# Designing a minibinder against ribosomal protein bL21

The site on bL21, a large ribosomal subunit protein from Planctomycetota, posed a mixed chemical problem. Its strands presented hydrophobic side chains next to charged and polar ones, so a binder had to cover the former without depriving the latter of water or hydrogen-bond partners.

Target sequence: MYAIICDGGRQYKVTEGLLVDIDYRETAETGDSIEFDRVLAIGADTGLKLGHPNVSGAKVTAEVVGLEQGKKVFIQKFSRRKNYDARTGHRQKYTRIVIKSINA

Starting binder sequence: PTLKEIMRKAAKIAKKRGVSPNKVADVVLDVIMEVAEEEAEEEAEDEEEEYELEYNYFMYYFYQLRELIESGEFEELARKLLAEVQ

Here is the predicted structure of the unmutated complex.
């Protein structure tokens, strides 16, 4: 069974016990519980349920594991961004969570 | 790409995995997520725009998939595409 959740403009496909890196939350500390009520889809052995846009009554509960940062690298992209600046030492921050339950 | 092109790609993946026809919709969602990310990355000028575009592209295909499923047309189209692909 899986869910597709929406958080911070991102969509995540999640299963129970999965480690996920979501957009950084300043207020989230290790051990905090996070609840996602924006659930776009539930995929189960019984079938696929799609929301309108959210699946009514569906919730995904997660626990914060900690802060995660990307590697310090020179980032070279093929994008056409004119003002892209691949600064050394810059790291993106993420909040690492573990999926505790998917309730449909 | 069109939803039909996405479904054709999903059918190829589903056939290689040996999934039953009733699981093809799950694979279509996987491909929709991939396509939305790719389209947003190519179009966006910064990360904030990329996330906004990714959500918009995802929902564009999501609504089409939902309509196919709810209209009862998805299963027949999926079976036809599974027969066509290698």
């Amino acid at each position: 069974m899986y869910a597709i959740i929406c958080d911070g403009g991102r969509q995540y496909k999640v299963t129970e016990g999965l480690l996920v890196d979501i957009d950084y939350r300043e207020t989230a500390e290790t051990g905090d519980s996070i609840e996602f009520d924006r659930v776009l889809a539930i995929g189960a052995d019984t079938g696929l349920k799609l929301g309108h846009p959210n699946v009514s009554g569906a919730k995904v509960t997660a626990e914060v594991v900690g802060l995660e940062q990307g590697k310090k690298v020179f980032i070279q992209k093929f994008s056409r961004r004119k003002n892209y600046d691949a600064r050394t030492g810059h790291r993106q921050k993420y909040t690492r969570i573990v999926i505790k339950s998917i309730n449909a | 790409p069109t939803l039909k092109e996405i479904m054709r790609k999903a059918a190829k993946i589903a056939k290689k995995r040996g999934v039953s026809p009733n699981k093809v919709a799950d694979v279509v969602l996987d491909v929709i997520m991939e396509v939305a990310e790719e389209e947003a990355e190519e179009e966006a000028e910064d990360e904030e725009e990329e996330y906004e575009l990714e959500y918009n592209y995802f929902m564009y295909y999501f609504y089409q998939l939902r309509e196919l499923i709810e209209s009862g047309e998805f299963e027949e189209l999926a079976r036809k595409l599974l027969a066509e692909v290698q």

The 86-residue binder met this surface with its second and third helices. All structures and effects on binding were computed from modelled interfaces, and none was measured. Each mutant was built on the best design so far and compared with it, and every mutated position belonged to the binder.

## 1. Position 58

The first mutation was phenylalanine 58 to tyrosine, in the third helix, where the ring lay against target Ile4, Gln11 and Leu40. Computed binding went down. Tyrosine lost Ile4, and binder Leu65 left target Leu50. The added hydroxyl probably suited this largely hydrophobic spot poorly.

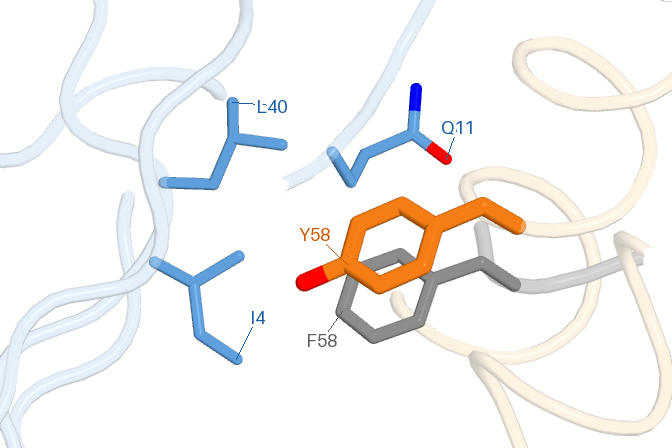
Phenylalanine 58 (gray) to tyrosine (orange), with target Ile4, Gln11 and Leu40 (blue). These views use one predicted model apiece and draw its polar contacts as dashes; the discussion ignores those that don't recur across predictions.

## 2. Position 54

Glutamate 54, a third-helix residue that formed a salt bridge with target Arg10, was changed to phenylalanine. Predicted affinity stayed about the same, and the mutation was not kept. The ring lay against Arg10, so packing may have compensated for the lost charge pair.

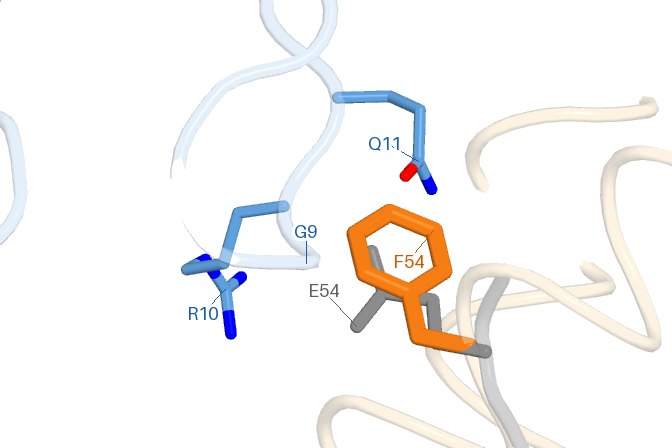
Glutamate 54 to phenylalanine, with target Gly9, Arg10 and Gln11.

## 3. Position 45

Mutating glutamate 45 to glutamine removed a charge from the loop between the two helices, at a position with no lasting target contact. The change was predicted to be harmless but was not adopted. Glutamine found no partner either, which probably explained the lack of effect.

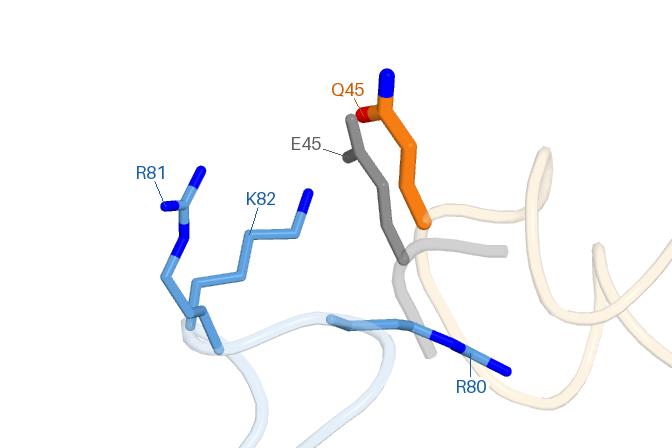
Glutamate 45 to glutamine, with target Arg80, Arg81 and Lys82.

## 4. Position 66

Arginine 66 was changed to histidine. From the third helix, the arginine packed against target Leu50 and His52 and hydrogen-bonded to His52 and the Gly51 backbone. Predicted affinity was lower. Histidine kept these contacts, but binder Glu70 lost its hydrogen bond to target His52. Arginine's length and charge may have helped organize this polar cluster.

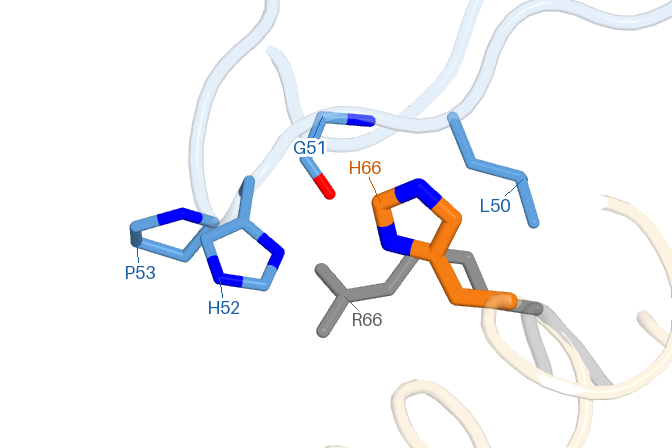
Arginine 66 to histidine, with target Leu50, Gly51, His52 and Pro53.

## 5. Position 58

Phenylalanine 58 to tryptophan enlarged the ring facing target Ile4, Gln11 and Leu40. The mutation was predicted to be harmful. Tryptophan touched the same residues, but binder Phe62 left target Leu40, binder Leu65 left target Leu50, and binder Lys23 lost its hydrogen bond to the target's Ala44 backbone. The bulkier ring probably disturbed its neighbors' fit.

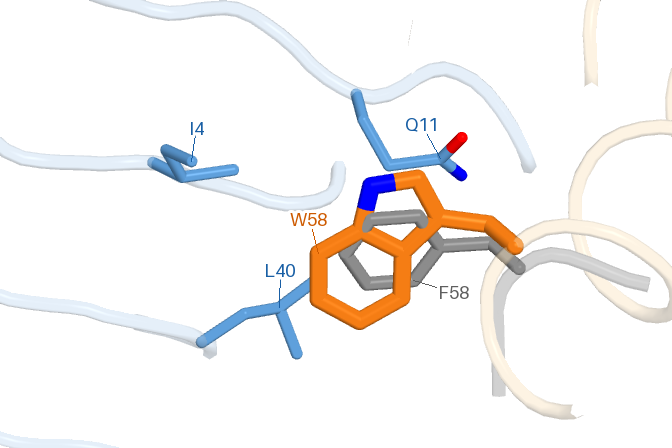
Phenylalanine 58 to tryptophan, with target Ile4, Gln11 and Leu40.

## 6. Positions 46 and 54

This mutant combined aspartate 46 to glycine, at a loop position with no stable contact, and glutamate 54 to arginine, at the salt bridge to target Arg10. Computed binding went down. Gly46 gained no partner, and Arg54 sat close to the like charge of Arg10. Repulsion in this arrangement or a looser loop could have been responsible.

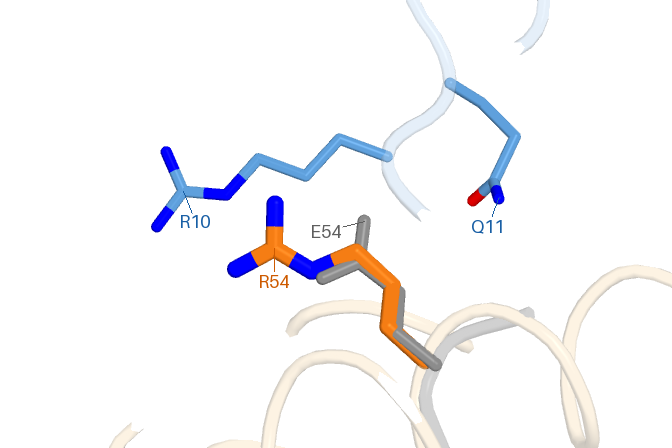
Glutamate 54 to arginine, with target Arg10 and Gln11.

## 7. Positions 50 and 65

Glutamate 50 to tyrosine was paired with leucine 65 to tyrosine, both in the third helix. The glutamate had no regular partner, while the leucine touched target Leu50. The pair was predicted to be neutral and was set aside. Binder Tyr50 reached target Phe74 and Phe78, and binder Tyr65 covered target Leu48 and Leu50. Binder Met33, however, left target Ile4 and Gln11, so gains and losses may have cancelled.

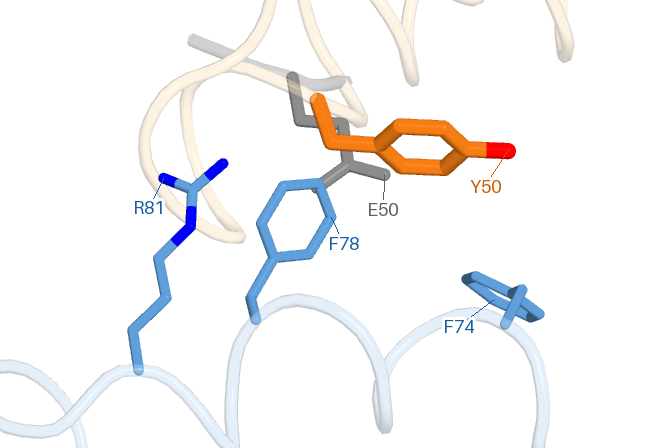
Glutamate 50 to tyrosine, with target Phe74, Phe78 and Arg81.

## 8. Positions 30 and 55

Aspartate 30 to tyrosine, in the second helix, came with tyrosine 55 to asparagine, in the third. The aspartate formed a salt bridge with target Lys13, and the original tyrosine rested on target Cys6. Predicted affinity was lower. Tyr30 made no lasting contact, while Asn55 touched target Gly9 and hydrogen-bonded to Gln11. That bond apparently did not repay the combined loss of a charge pair and ring packing.

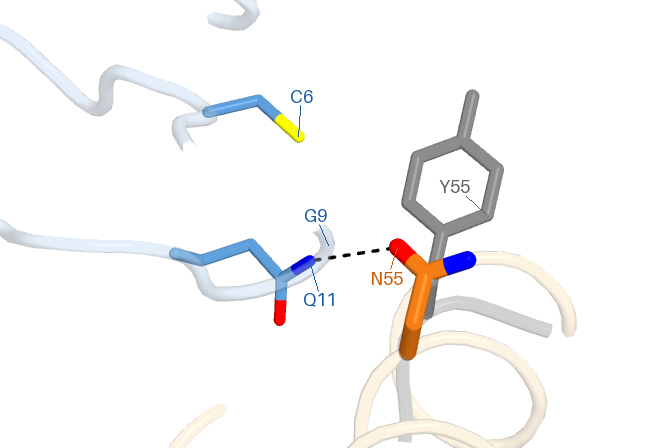
Tyrosine 55 to asparagine, with target Cys6, Gly9 and Gln11.

## 9. Positions 30 and 66

Here aspartate 30 to tyrosine accompanied arginine 66 to asparagine, altering the partners of target Lys13 and of the Leu50–His52 stretch. Computed binding went down. Tyr30 again found no partner. Asn66 kept the packing and the bond to the target's Gly51 backbone, but not the bond to His52. Either lost polar interaction could have mattered.

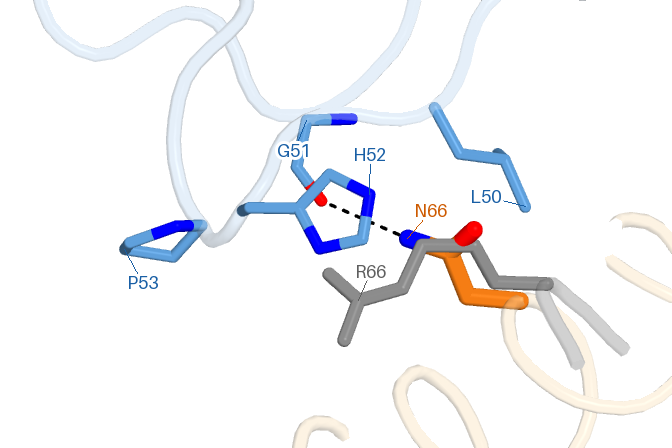
Arginine 66 to asparagine, with target Leu50, Gly51, His52 and Pro53.

## 10. Positions 46 and 59

The mutations were aspartate 46 to alanine, at the unengaged loop position, and methionine 59 to phenylalanine, where the third helix grazed target Leu40 and Pro53. Together they were predicted to be harmful. Phe59 packed against Leu40 and Ala46 stayed free, while binder Glu47 lost its hydrogen bond to target Gln92. The contacts did not clearly identify a cause.

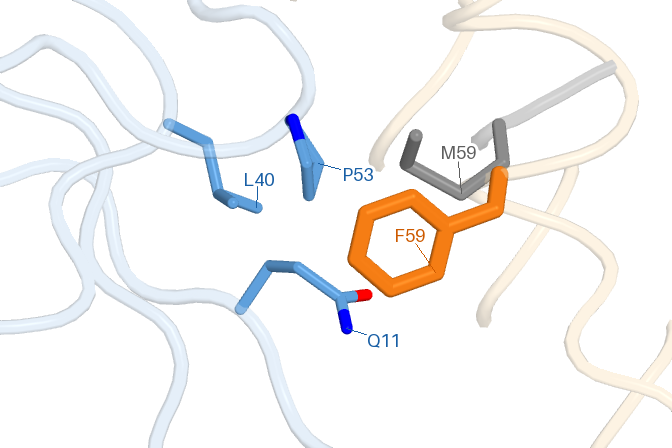
Methionine 59 to phenylalanine, with target Gln11, Leu40 and Pro53.

## 11. Positions 33 and 55

Methionine 33 to serine was combined with tyrosine 55 to asparagine. The methionine, in the second helix, spanned target Ile4, Gln11, Tyr12 and Lys13, and the tyrosine covered target Cys6. Predicted affinity was lower. Ser33 held no steady contact, and Asn55 again met target Gly9 and Gln11. Shrinking both side chains probably left the strands poorly covered.

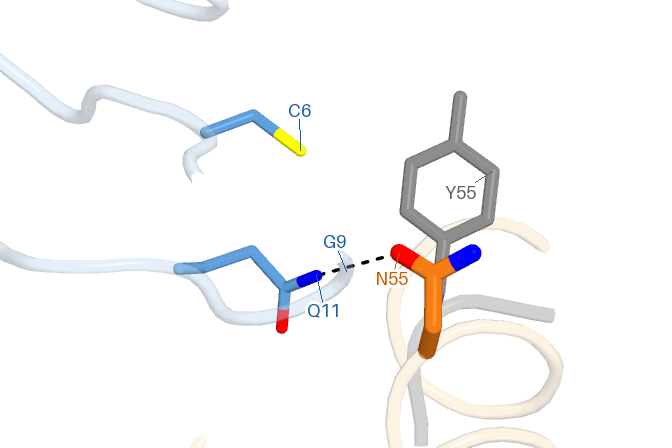
Tyrosine 55 to asparagine, with target Cys6, Gly9 and Gln11.

## 12. Positions 55 and 66

Tyrosine 55 to leucine and arginine 66 to asparagine changed the residues facing target Cys6 and the Leu50–His52 stretch. Computed binding went down. Leu55 touched target Gly9 instead of Cys6, and Asn66 kept Leu50 and the Gly51 backbone but lost His52 altogether. Both replacements may have lacked reach, although their effects could not be separated.

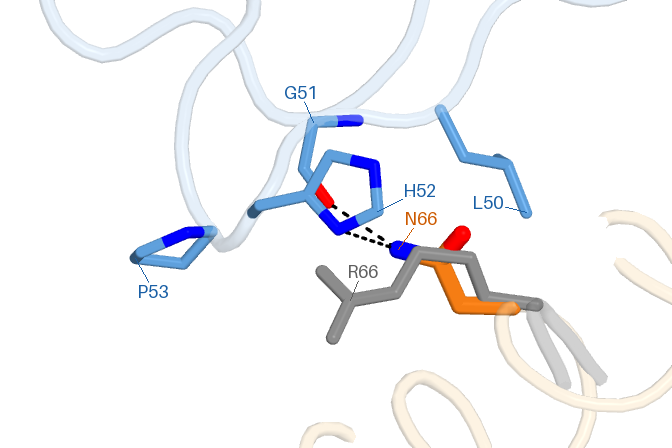
Arginine 66 to asparagine, with target Leu50, Gly51, His52 and Pro53.

## 13. Position 26

Aspartate 26, which packed against and hydrogen-bonded to target Tyr2 from the second helix, was changed to tyrosine. This was predicted to be harmful. The ring touched target Tyr2, Gly43 and Leu48 and made hydrogen bonds to the backbone of Ala44, Gly47 and Leu48. The bond to Tyr2 disappeared, however, and binder Leu65 left target Leu50. The wider footprint may have come at the expense of a better fit.

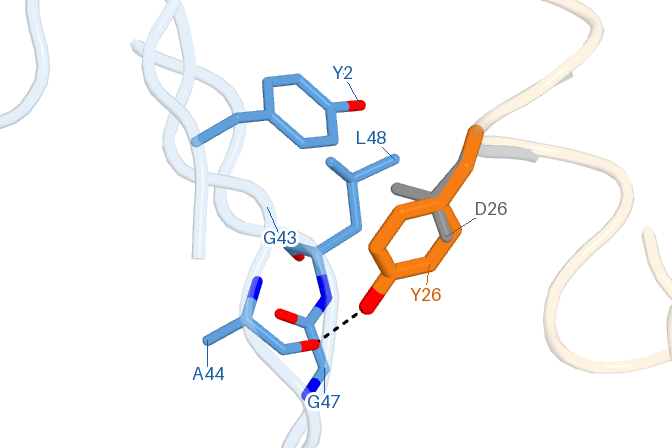
Aspartate 26 to tyrosine, with target Tyr2, Gly43, Ala44, Gly47 and Leu48.

## 14. Positions 25 and 46

Alanine 25 to tryptophan was made with aspartate 46 to tryptophan. The alanine, in the second helix, only brushed target Leu48, and the loop aspartate had no partner. Predicted affinity was lower. Trp25 lay against target Gly47 and Leu48, Trp46 stayed unengaged, and binder Leu65 again left target Leu50. Crowding near Leu48 or the altered loop may have been responsible.

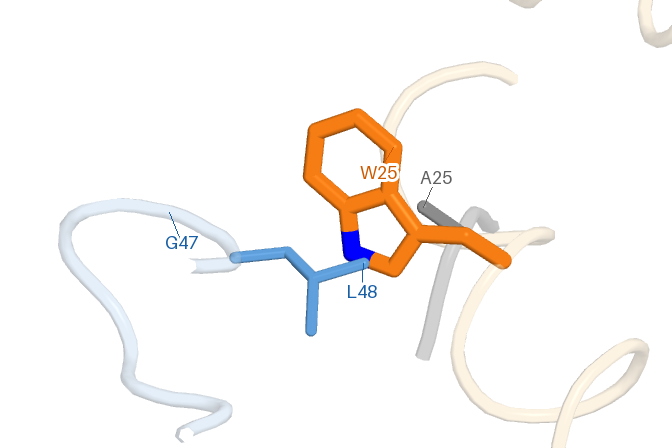
Alanine 25 to tryptophan, with target Gly47 and Leu48.

## 15. Position 50

Glutamate 50 to tyrosine was now made alone, at a position that lacked a stable contact. Computed binding went up, and this mutant became the best design so far. The ring packed against target Ile75 and Phe78, and the backbone of binder Glu41 hydrogen-bonded to target Lys77. Reaching this hydrophobic surface probably outweighed binder Met33's loss of target Gln11 and Tyr12 and binder Glu47's loss of target Gln92. By inference, Tyr65 had offset the benefit in mutant 7.

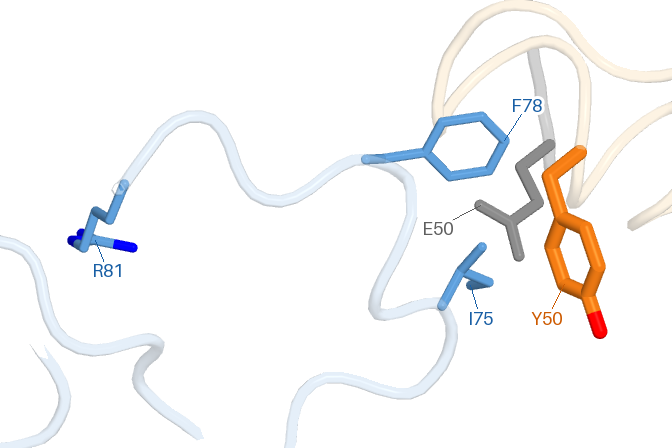
Glutamate 50 to tyrosine, with target Ile75, Phe78 and Arg81.

## 16. Positions 58 and 65

With Tyr50 in place, phenylalanine 58 to isoleucine was paired with leucine 65 to phenylalanine. The original residues touched target Ile4 and Leu40, and target Leu50, respectively. The pair was predicted to be harmful. Phe65 added target Leu48, but Ile58 touched only Gln11. The shorter, branched side chain probably filled the space poorly, though Phe65 may have shared the blame.

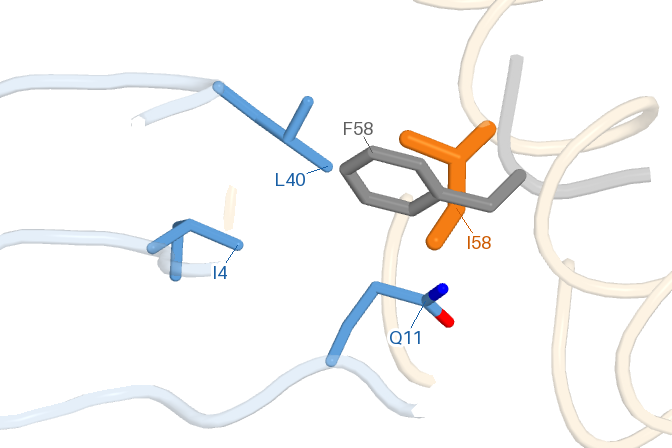
Phenylalanine 58 to isoleucine, with target Ile4, Gln11 and Leu40.

## 17. Position 41

Glutamate 41, whose backbone hydrogen-bonded to target Lys77 from the second helix, was changed to asparagine. Computed binding was essentially unchanged, and glutamate was retained. Asn41 only grazed Lys77, suggesting that the bond had contributed little.

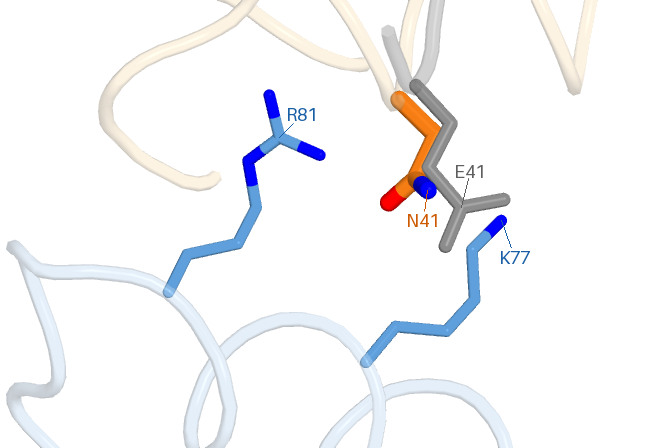
Glutamate 41 to asparagine, with target Lys77 and Arg81.

## 18. Positions 54 and 69

Glutamate 54 to arginine was combined with isoleucine 69 to methionine, both in the third helix. In this background the glutamate only skimmed target Gln11, and the isoleucine lightly touched target Leu48 and Leu50. Predicted affinity was higher, and both mutations joined the best design so far.

Arg54 packed against Gln11, with hydrogen bonds involving each residue's backbone, and flexible Met69 settled onto both leucines. Binder Glu47 gained a hydrogen bond to target Tyr94, while binder Tyr50 left target Ile75. Unlike in mutant 6, Arg54 displaced no salt bridge, which may have made it easier to accommodate. Neither mutation could be credited alone.

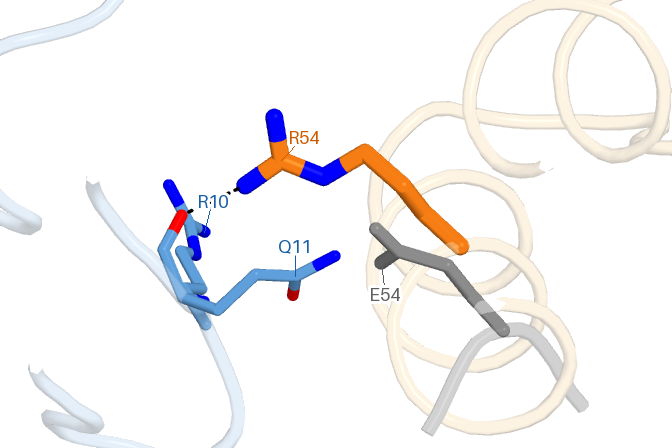
Glutamate 54 to arginine, with target Arg10 and Gln11.

## 19. Positions 41 and 51

Glutamate 41 to alanine came with tyrosine 51 to lysine. The glutamate now had no steady partner, while the third-helix tyrosine lay against target Arg10. Computed binding went down. Ala41 made a backbone hydrogen bond with target Gln76, and Lys51 formed a salt bridge with target Asp23. These gains may not have covered the loss of ring packing, of binder Lys23's salt bridge to target Asp45, and of binder Glu47's bond to target Tyr94.

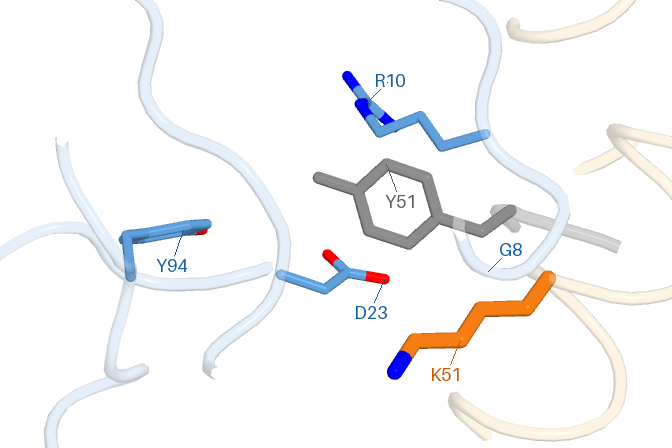
Tyrosine 51 to lysine, with target Gly8, Arg10, Asp23 and Tyr94.

## The final design

Mutant 18 was the best design overall, carrying glutamate 50 to tyrosine, glutamate 54 to arginine and isoleucine 69 to methionine. Its predicted affinity was far higher than that of the starting binder, and its interface was modelled with confidence.

Final binder sequence: PTLKEIMRKAAKIAKKRGVSPNKVADVVLDVIMEVAEEEAEEEAEDEEEYYELRYNYFMYYFYQLRELMESGEFEELARKLLAEVQ

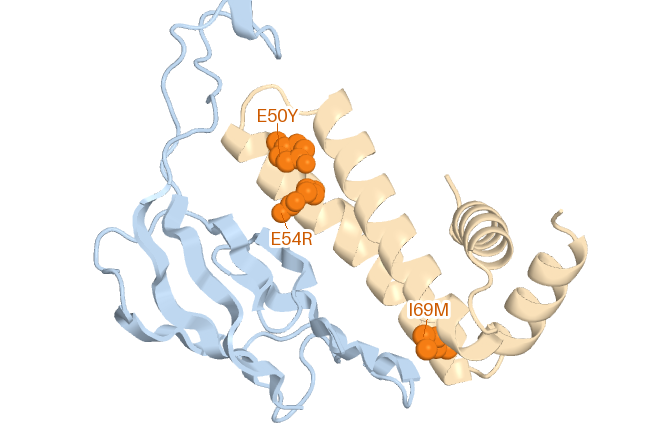
The final complex, with the target pale blue, the binder pale orange and the mutated side chains as orange spheres.

## What the target wants from a binder

The predictions favored close hydrophobic cover of target Ile4, Leu40, Leu48 and Leu50, supplied by binder Leu29, Met33, Phe58, Phe62, Leu65 and Met69. Position 58 did best as phenylalanine, with neither a hydroxyl nor extra bulk. Tyrosines at binder positions 51 and 55 covered target Arg10 and Cys6, although their replacements were tested only in pairs.

Around this core, the models favored keeping the polar partnerships: binder Asp26 with target Tyr2, binder Asp30 with target Lys13, binder Lys23 with target Asp45, and binder Arg66 and Glu70 with the target's Gly51–His52 loop. Tyrosine at binder position 50 was the only mutation predicted to help on its own, though its packing was not a steady feature of the final model. Arg54 was favored only alongside Tyr50 and Met69.

The predictions argued against shortening Arg66 and against bulky residues that displaced existing packing, especially that of binder Leu65 on target Leu50. Every mutant that replaced binder Asp46 also had lower computed affinity, though each carried another mutation. New contacts were worth little in these models when they came at the cost of an established fit.